Mutating a helical minibinder against HapK

Target, the REDY-like protein HapK from Actinomycetes: MTVFAINTFRLRRGVDVQEFARFSADLDRPTCLAHDVVERFEVFLETGEPPRVVEVMGVRDWAEWESLRDTHPSFEPVLARFSELVDTESVSTHLTMTLDDVRKG

Starting minibinder, 76 residues: SSSERVVEYERRRKEIAREMLELMKELKEKERREGSEEAREVLEELKLEYVRLFKFKANLEEVERFIEERVKRVLR

The predicted pose of the binder on its target:
Amino acid sequence: MTVFAINTFRLRRGVDVQEFARFSADLDRPTCLAHDVVERFEVFLETGEPPRVVEVMGVRDWAEWESLRDTHPSFEPVLARFSELVDTESVSTHLTMTLDDVRKG
Amino acid sequence: SSSERVVEYERRRKEIAREMLELMKELKEKERREGSEEAREVLEELKLEYVRLFKFKANLEEVERFIEERVKRVLR
């Protein structure tokens, strides 16, 4: 069953959007997408001021993800860098599934 | 069912996330009032666990254990 994490957050004061964009393109997305269970990872910038970042990450199979999530040391550099760039307390997050999967039970 | 597991996981995750944000406030106040180096260290650890919770869909039992054994101990 595909599950989509929808996260929104602000960057820390003084952090350039281009700096976050490079982190996203060079480290965050490649690290996450290297795992087969991560089917999709798209990142968007809201228009307006101050801008918020919107992340949509799709995991193909929740059961497969549950078996893998605690064993990925490759996420440690991503965790560290993310925490330097992002106002952690600003994060809003939703874990969603498709209505087709709700109907299947 | 798979959908029931996801719904229950999300419900628990939201409760834990709310608690973690409140504990961050308590740790910040303890650091400010008392100059506690330990409270500052635990606050930074808690921020990293918060990122794990929402971004990496953390194991909720492990997060709850961290809260009980590491965070709440400092706040006593």
């Amino acid at each position: 069953m595909t599950v989509f994490a929808i996260n929104t957050f602000r960057l820390r004061r003084g952090v350039d959007v281009q700096e976050f964009a490079r982190f996203s393109a060079d480290l965050d997305r490649p690290t996450c997408l290297a795992h087969d269970v991560v089917e999709r990872f798209e990142v968007f910038l809201e228009t307006g001021e101050p801008p918020r970042v919107v992340e949509v990450m799709g995991v193909r199979d929740w059961a497969e993800w549950e078996s893998l999530r605690d064993t990925h040391p490759s996420f440690e550099p991503v965790l560290a860098r993310f925490s330097e760039l992002v106002d952690t307390e600003s994060v809003s997050t939703h874990l969603t599934m498709t209505l087709d999967d709700v109907r299947k039970g | 069912s798979s959908s029931e597991r996801v719904v229950e996981y999300e419900r628990r995750r939201k409760e834990i996330a709310r608690e973690m944000l409140e504990l961050m406030k308590e740790l910040k106040e303890k650091e400010r009032r008392e100059g506690s180096e330990e409270a500052r260290e635990v606050l930074e650890e808690l921020k990293l666990e918060y990122v794990r919770l929402f971004k990496f869909k953390a194991n909720l039992e492990e997060v709850e254990r961290f809260i009980e054994e590491r965070v709440k101990r400092v706040l006593r």

The site combined target strands carrying Val91, Thr93 and Leu95 with target helices carrying Trp62, Phe75, Leu79, Phe82 and several acidic residues. The binder faced it with its first two helices and the loop after the second. All structures and mutation effects described here were computed, and none was measured in an experiment. Below, residues belong to the binder unless assigned to the target.

Ser1His left predicted binding essentially unchanged. Neither side chain at this terminal position made a lasting contact with the target, and the starting design remained the parent sequence.

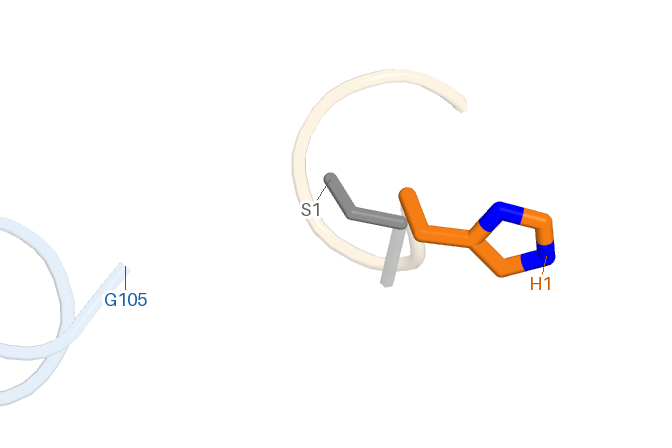
Ser1His near target Gly105, with the old side chain in gray, the new one in orange and target residues in blue. The close-ups each come from a single predicted structure, whose polar contacts are dashed; a bond that most other predictions lack is treated as absent in the text.

Lys28Glu+Phe54Asn gave a large predicted gain and became the parent sequence. In helix 2, Phe54 had rested against target Phe82, Val91 and Thr93. Asn54 kept the contact with target Thr93 and added a backbone hydrogen bond to it. In helix 1, Glu28 replaced a salt bridge to target Glu89 with a pairing of like charges. That looked unfavorable, making Asn54 the likelier source of the gain, though neither mutation was tested alone.

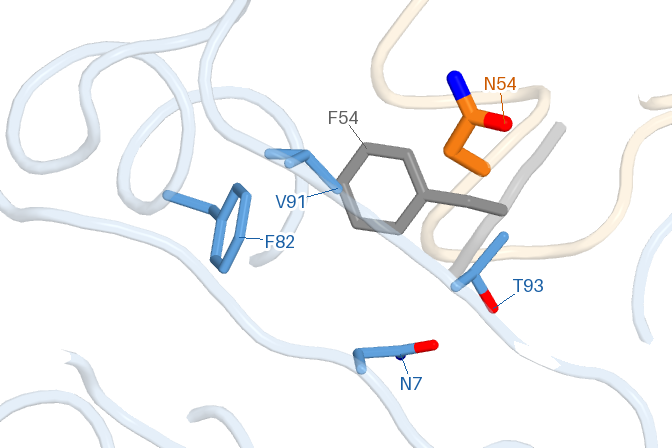
Phe54Asn with target Asn7, Phe82, Val91 and Thr93.

Leu48Gly+Phe56Leu scored far below the parent sequence. In helix 2, Phe56 had nestled among target Trp65, Phe75, Val78 and Leu79, while Leu48 only grazed the surface. Neither replacement held a contact, and the binder adopted a different pose. Leucine may have filled the aromatic pocket poorly, and glycine may have loosened the helix.

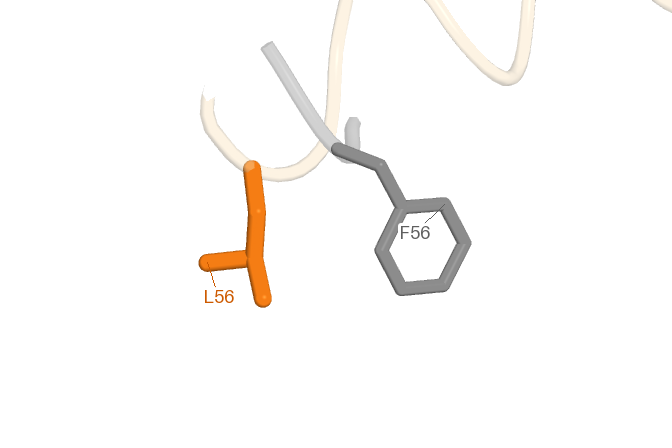
Phe56Leu, with the old binder laid onto the new pose and no target residue near enough to draw.

With Glu10Ile+Glu28Asn+Lys57Leu+Asn59Trp, predicted binding was much weaker. The mutant could not be placed reliably, so its contacts were unknown. It lacked the side chains that had hydrogen-bonded from Glu10 to the backbone of target Leu95 and from Lys57 to target Thr93, but no single mutation could be blamed.

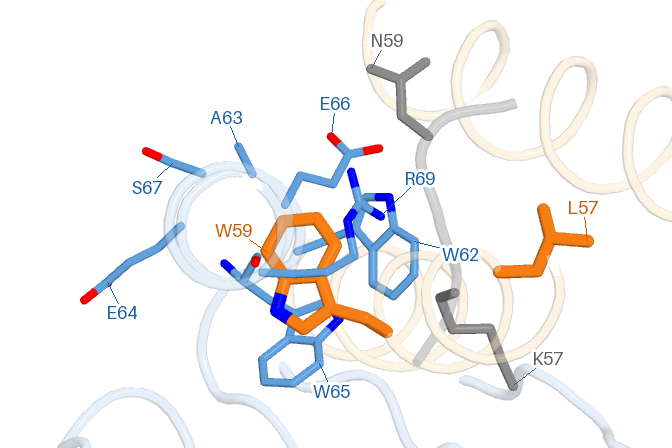
Lys57Leu+Asn59Trp laid onto the earlier pose, near target Trp62, Trp65, Glu66 and Arg69.

Asn54Tyr alone caused a large predicted loss. Asparagine had sat against target Thr93, whereas the tyrosine mutant had no dependable binding mode. A bulky ring probably fitted poorly so close to the target strand.

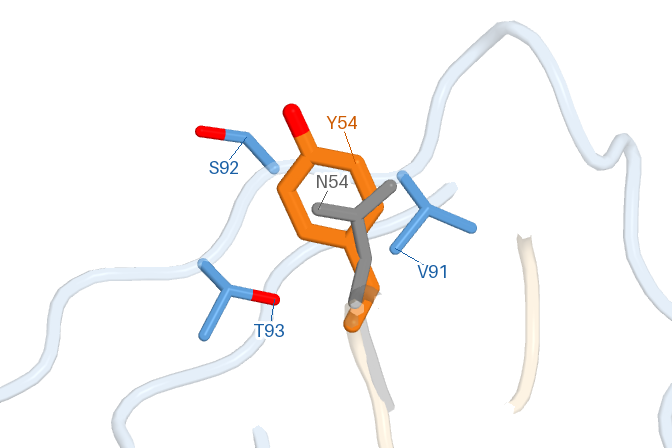
Asn54Tyr beside target Val91, Ser92 and Thr93.

Val6Leu+Leu48Ile+Tyr50Phe+Arg52Lys scored far below the parent sequence, and its placement was uncertain. Val6 had fitted against target Val3, Trp62 and Leu95, the Tyr50 hydroxyl had bonded to the backbone of target Val91, and Arg52 had paired with target Glu76. Although each mutation was conservative, together they may have disturbed too much of this geometry.

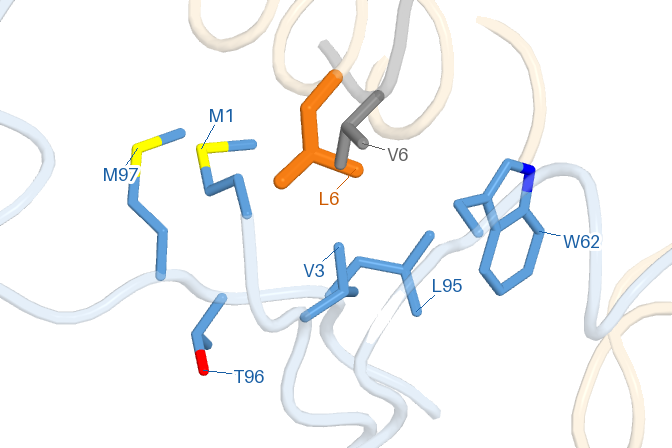
Val6Leu among target Val3, Trp62, Leu95 and Met97.

Glu10Asp+Arg13Met+Asn54Phe+Lys57Glu made predicted binding much weaker. The shorter Asp10 lost the hydrogen bond to the backbone of target Leu95. Met13 no longer touched target Thr93, and positions 54 and 57 both lost their hydrogen bonds to it. New bonds from Glu57 to target Trp65 and from Lys14 to the backbone of target Thr93 apparently did not compensate.

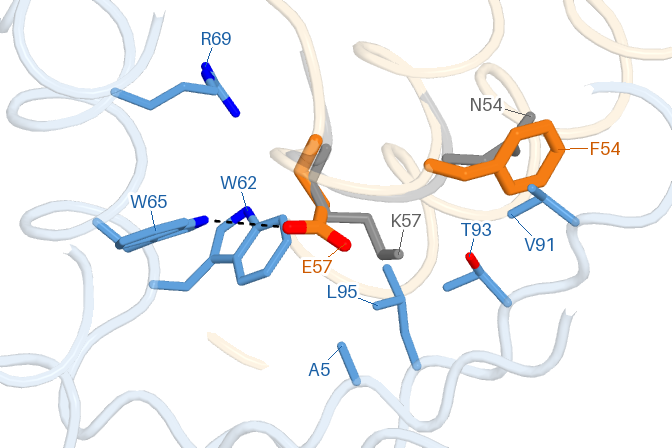
Lys57Glu+Asn54Phe with target Trp62, Trp65, Val91, Thr93 and Leu95.

Asn54Ile produced a large predicted loss. Isoleucine touched target Val91 but gave up the backbone hydrogen bond to target Thr93, and Arg5, Arg13 and Met24 lost packing along helix 1. A branched, nonpolar side chain here seemed to disturb how the binder sat.

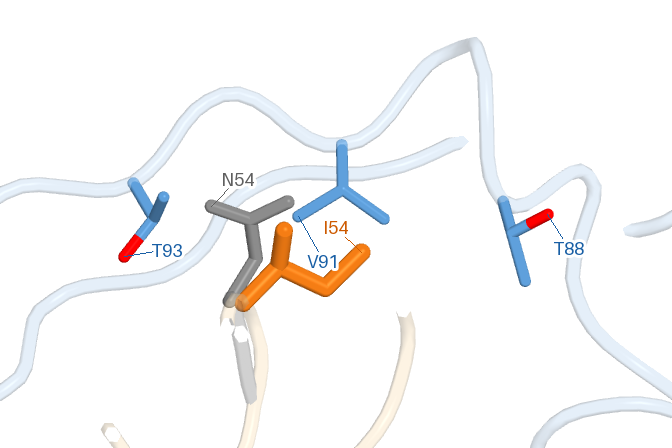
Asn54Ile with target Thr88, Val91 and Thr93.

Lys57Gly scored above the parent sequence and was carried forward. The loop lysine had contacted target Trp62, Thr93 and Leu95, while glycine retained only the backbone hydrogen bond to target Arg69. However, Lys55 gained a backbone hydrogen bond to target Asn7 and contact with target Leu79, and Glu62 no longer lay near the like-charged target Asp70. A small, flexible residue may have let the neighboring chain settle better.

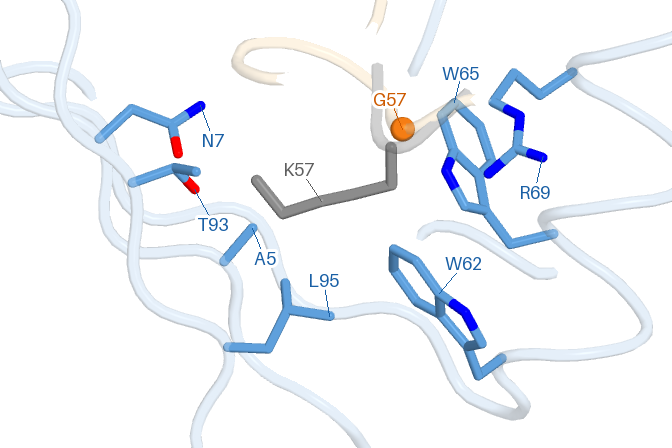
Lys57Gly with target Asn7, Trp62, Arg69, Thr93 and Leu95.

Arg52His weakened predicted binding. Histidine still lay against target Leu79, but the salt bridge to target Glu76 disappeared. Losing arginine's reach and charge probably outweighed a backbone hydrogen bond regained between Asn54 and target Thr93.

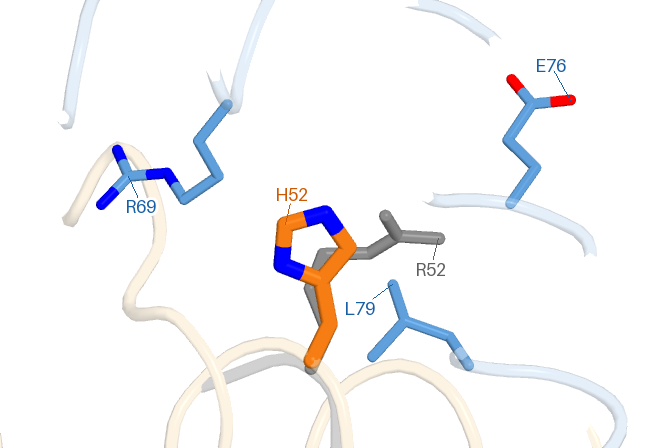
Arg52His with target Arg69, Glu76 and Leu79.

Tyr9Val+Lys47Asn+Val51His+Ala58Met scored about level with the parent sequence and was not kept. Val9 only brushed target Trp62 and Leu95, where tyrosine had packed. Asn47 and His51 hydrogen-bonded to target Thr88, and Met58 made a backbone bond to target Arg69, while Tyr50 and Lys55 lost hydrogen bonds. The gains and losses may have cancelled.

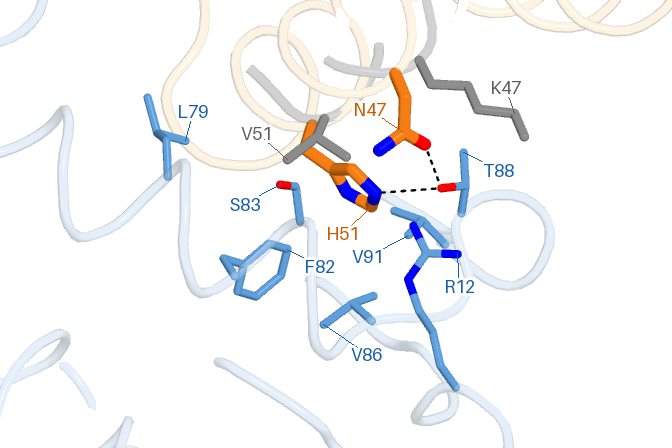
Val51His+Lys47Asn with target Phe82, Ser83, Val86 and Thr88.

Val7Ile+Glu28Lys+Lys47Glu+Asn54Gln brought a predicted gain and became the parent sequence. Ile7 packed against target Met97, which valine had scarcely reached, and Lys28 restored the salt bridge to target Glu89. Glu47 touched target Thr88 as lysine had. The longer amide of Gln54 stayed on target Thr93 while also contacting target Val91 and hydrogen-bonding to its backbone. Several of these changes could have contributed.

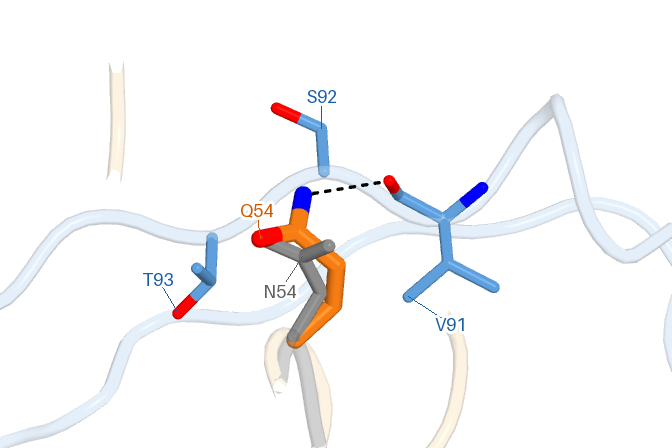
Asn54Gln beside target Val91, Ser92 and Thr93.

For Glu10Leu+Phe56Lys+Gly57Gln+Ala58Tyr, the predicted loss was large, and no trustworthy complex emerged. Phe56 had been surrounded by target Cys32, Trp65, Arg69, Phe75, Val78 and Leu79, a mostly hydrophobic pocket likely to disfavor lysine. Removing the Glu10 hydrogen bond and enlarging the loop residues could also have mattered.

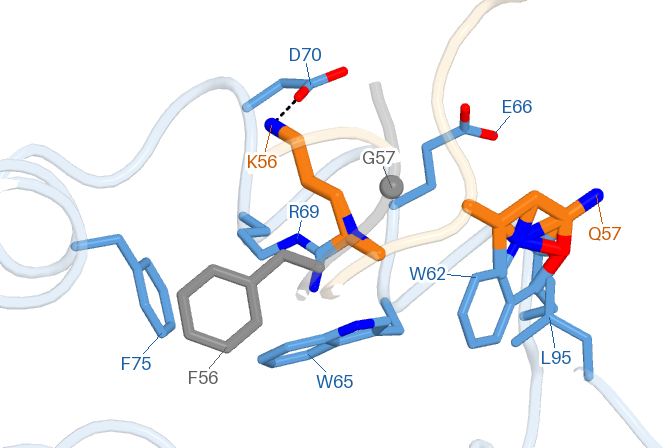
Phe56Lys+Gly57Gln with target Trp62, Trp65, Arg69 and Phe75.

Arg52Asn+Lys55Trp scored far below the parent sequence and could not be positioned with confidence. Arg52 had formed a salt bridge with target Glu76, and Lys55 with target Asp28 and Glu55. Both charges were removed, and tryptophan may also have been too bulky for the space lysine had occupied.

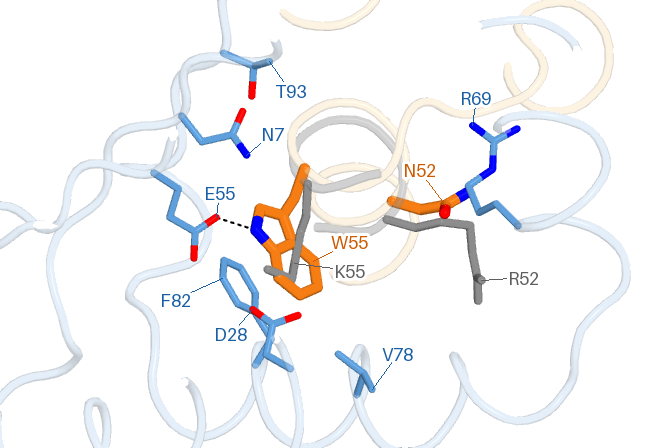
Lys55Trp+Arg52Asn with target Asn7, Asp28, Glu55 and Phe82.

Glu10Met+Lys28Arg+Glu47Ile+Arg52Lys led to much weaker predicted binding. Arg28 and Ile47 preserved the earlier contacts. Met10 touched target Leu95 and Thr96 without the backbone hydrogen bond, Lys52 failed to pair with target Glu76 despite its charge, and Arg13 lost its hold on target Thr93. The missing polar contacts offered a plausible explanation.

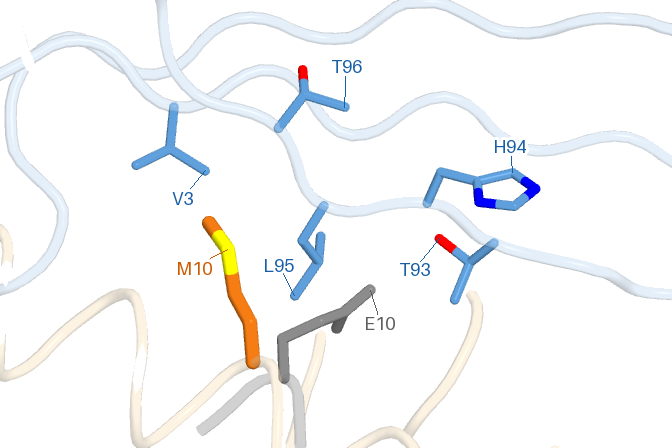
Glu10Met with target Val3, Thr93, Leu95 and Thr96.

Tyr50Phe+Val51Ala made little difference to predicted binding, and the parent sequence was retained. Phe50 lost the hydrogen bond to the backbone of target Val91 but lay against target Thr88 and Glu89, and Ala51 still reached target Phe82. The hydroxyl and the larger valine thus appeared dispensable in this background.

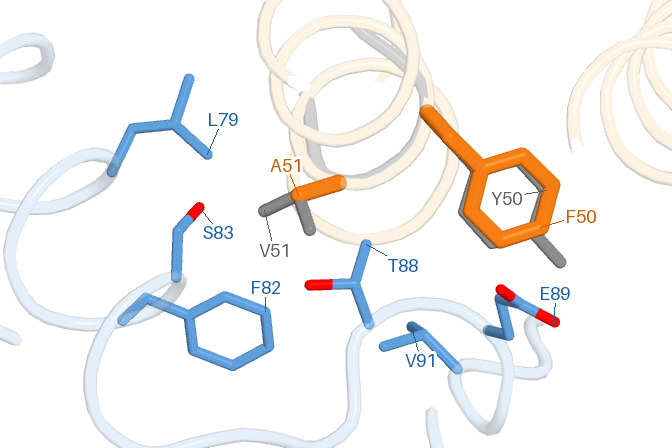
Val51Ala+Tyr50Phe with target Phe82, Thr88, Glu89 and Val91.

Arg52Lys+Gln54Asn+Gly57Leu+Val74Phe resulted in a large predicted loss, with no reliable placement. It shortened the side chains that had reached target Glu76 and Val91, added bulk to the loop, and enlarged a helix 3 residue that had no persistent target contact. The contacts could not show which change was responsible.

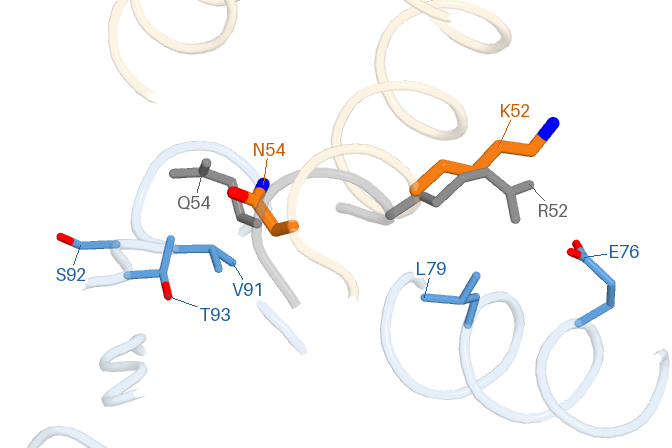
Gln54Asn+Arg52Lys laid onto the earlier pose, with target Glu76, Leu79, Val91 and Thr93.

The best design carried Val7Ile+Lys47Glu+Phe54Gln+Lys57Gly relative to the start. It scored far above the starting sequence, and its interface was modelled with confidence.

Final sequence: SSSERVIEYERRRKEIAREMLELMKELKEKERREGSEEAREVLEELELEYVRLQKFGANLEEVERFIEERVKRVLR

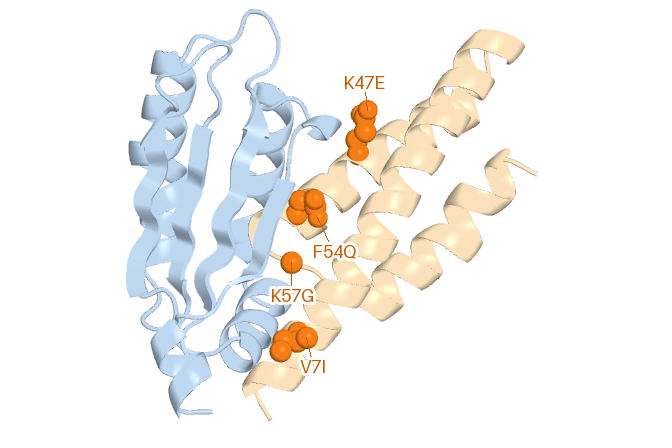
The final complex, with the target in pale blue, the binder in pale orange and the side chains that differ from the start as orange spheres.

Overall, the predictions favored an interface built around the end of helix 2. Phe56 filled the hydrophobic pocket around target Trp65 and Phe75, and Lys55 paired with target Asp28 and Glu55, although both were only changed alongside other residues. Single mutations supported arginine at 52, facing target Glu76, and glycine at 57. Position 54 favored an amide beside the target strand, with glutamine reaching the backbone of target Val91 in the best design. Along helix 1, that design used hydrophobic Val6, Ile7 and Tyr9 for packing, Glu10 and Arg13 for hydrogen bonds to the target backbone, and Lys28 to meet target Glu89. Positions 1, 9, 47, 50 and 51 tolerated some change.

The predictions argued against aromatic or branched nonpolar residues at 54 and against replacing Arg52. Less directly, they disfavored losing Glu10, Lys55 or Phe56, or putting a bulky side chain at 57.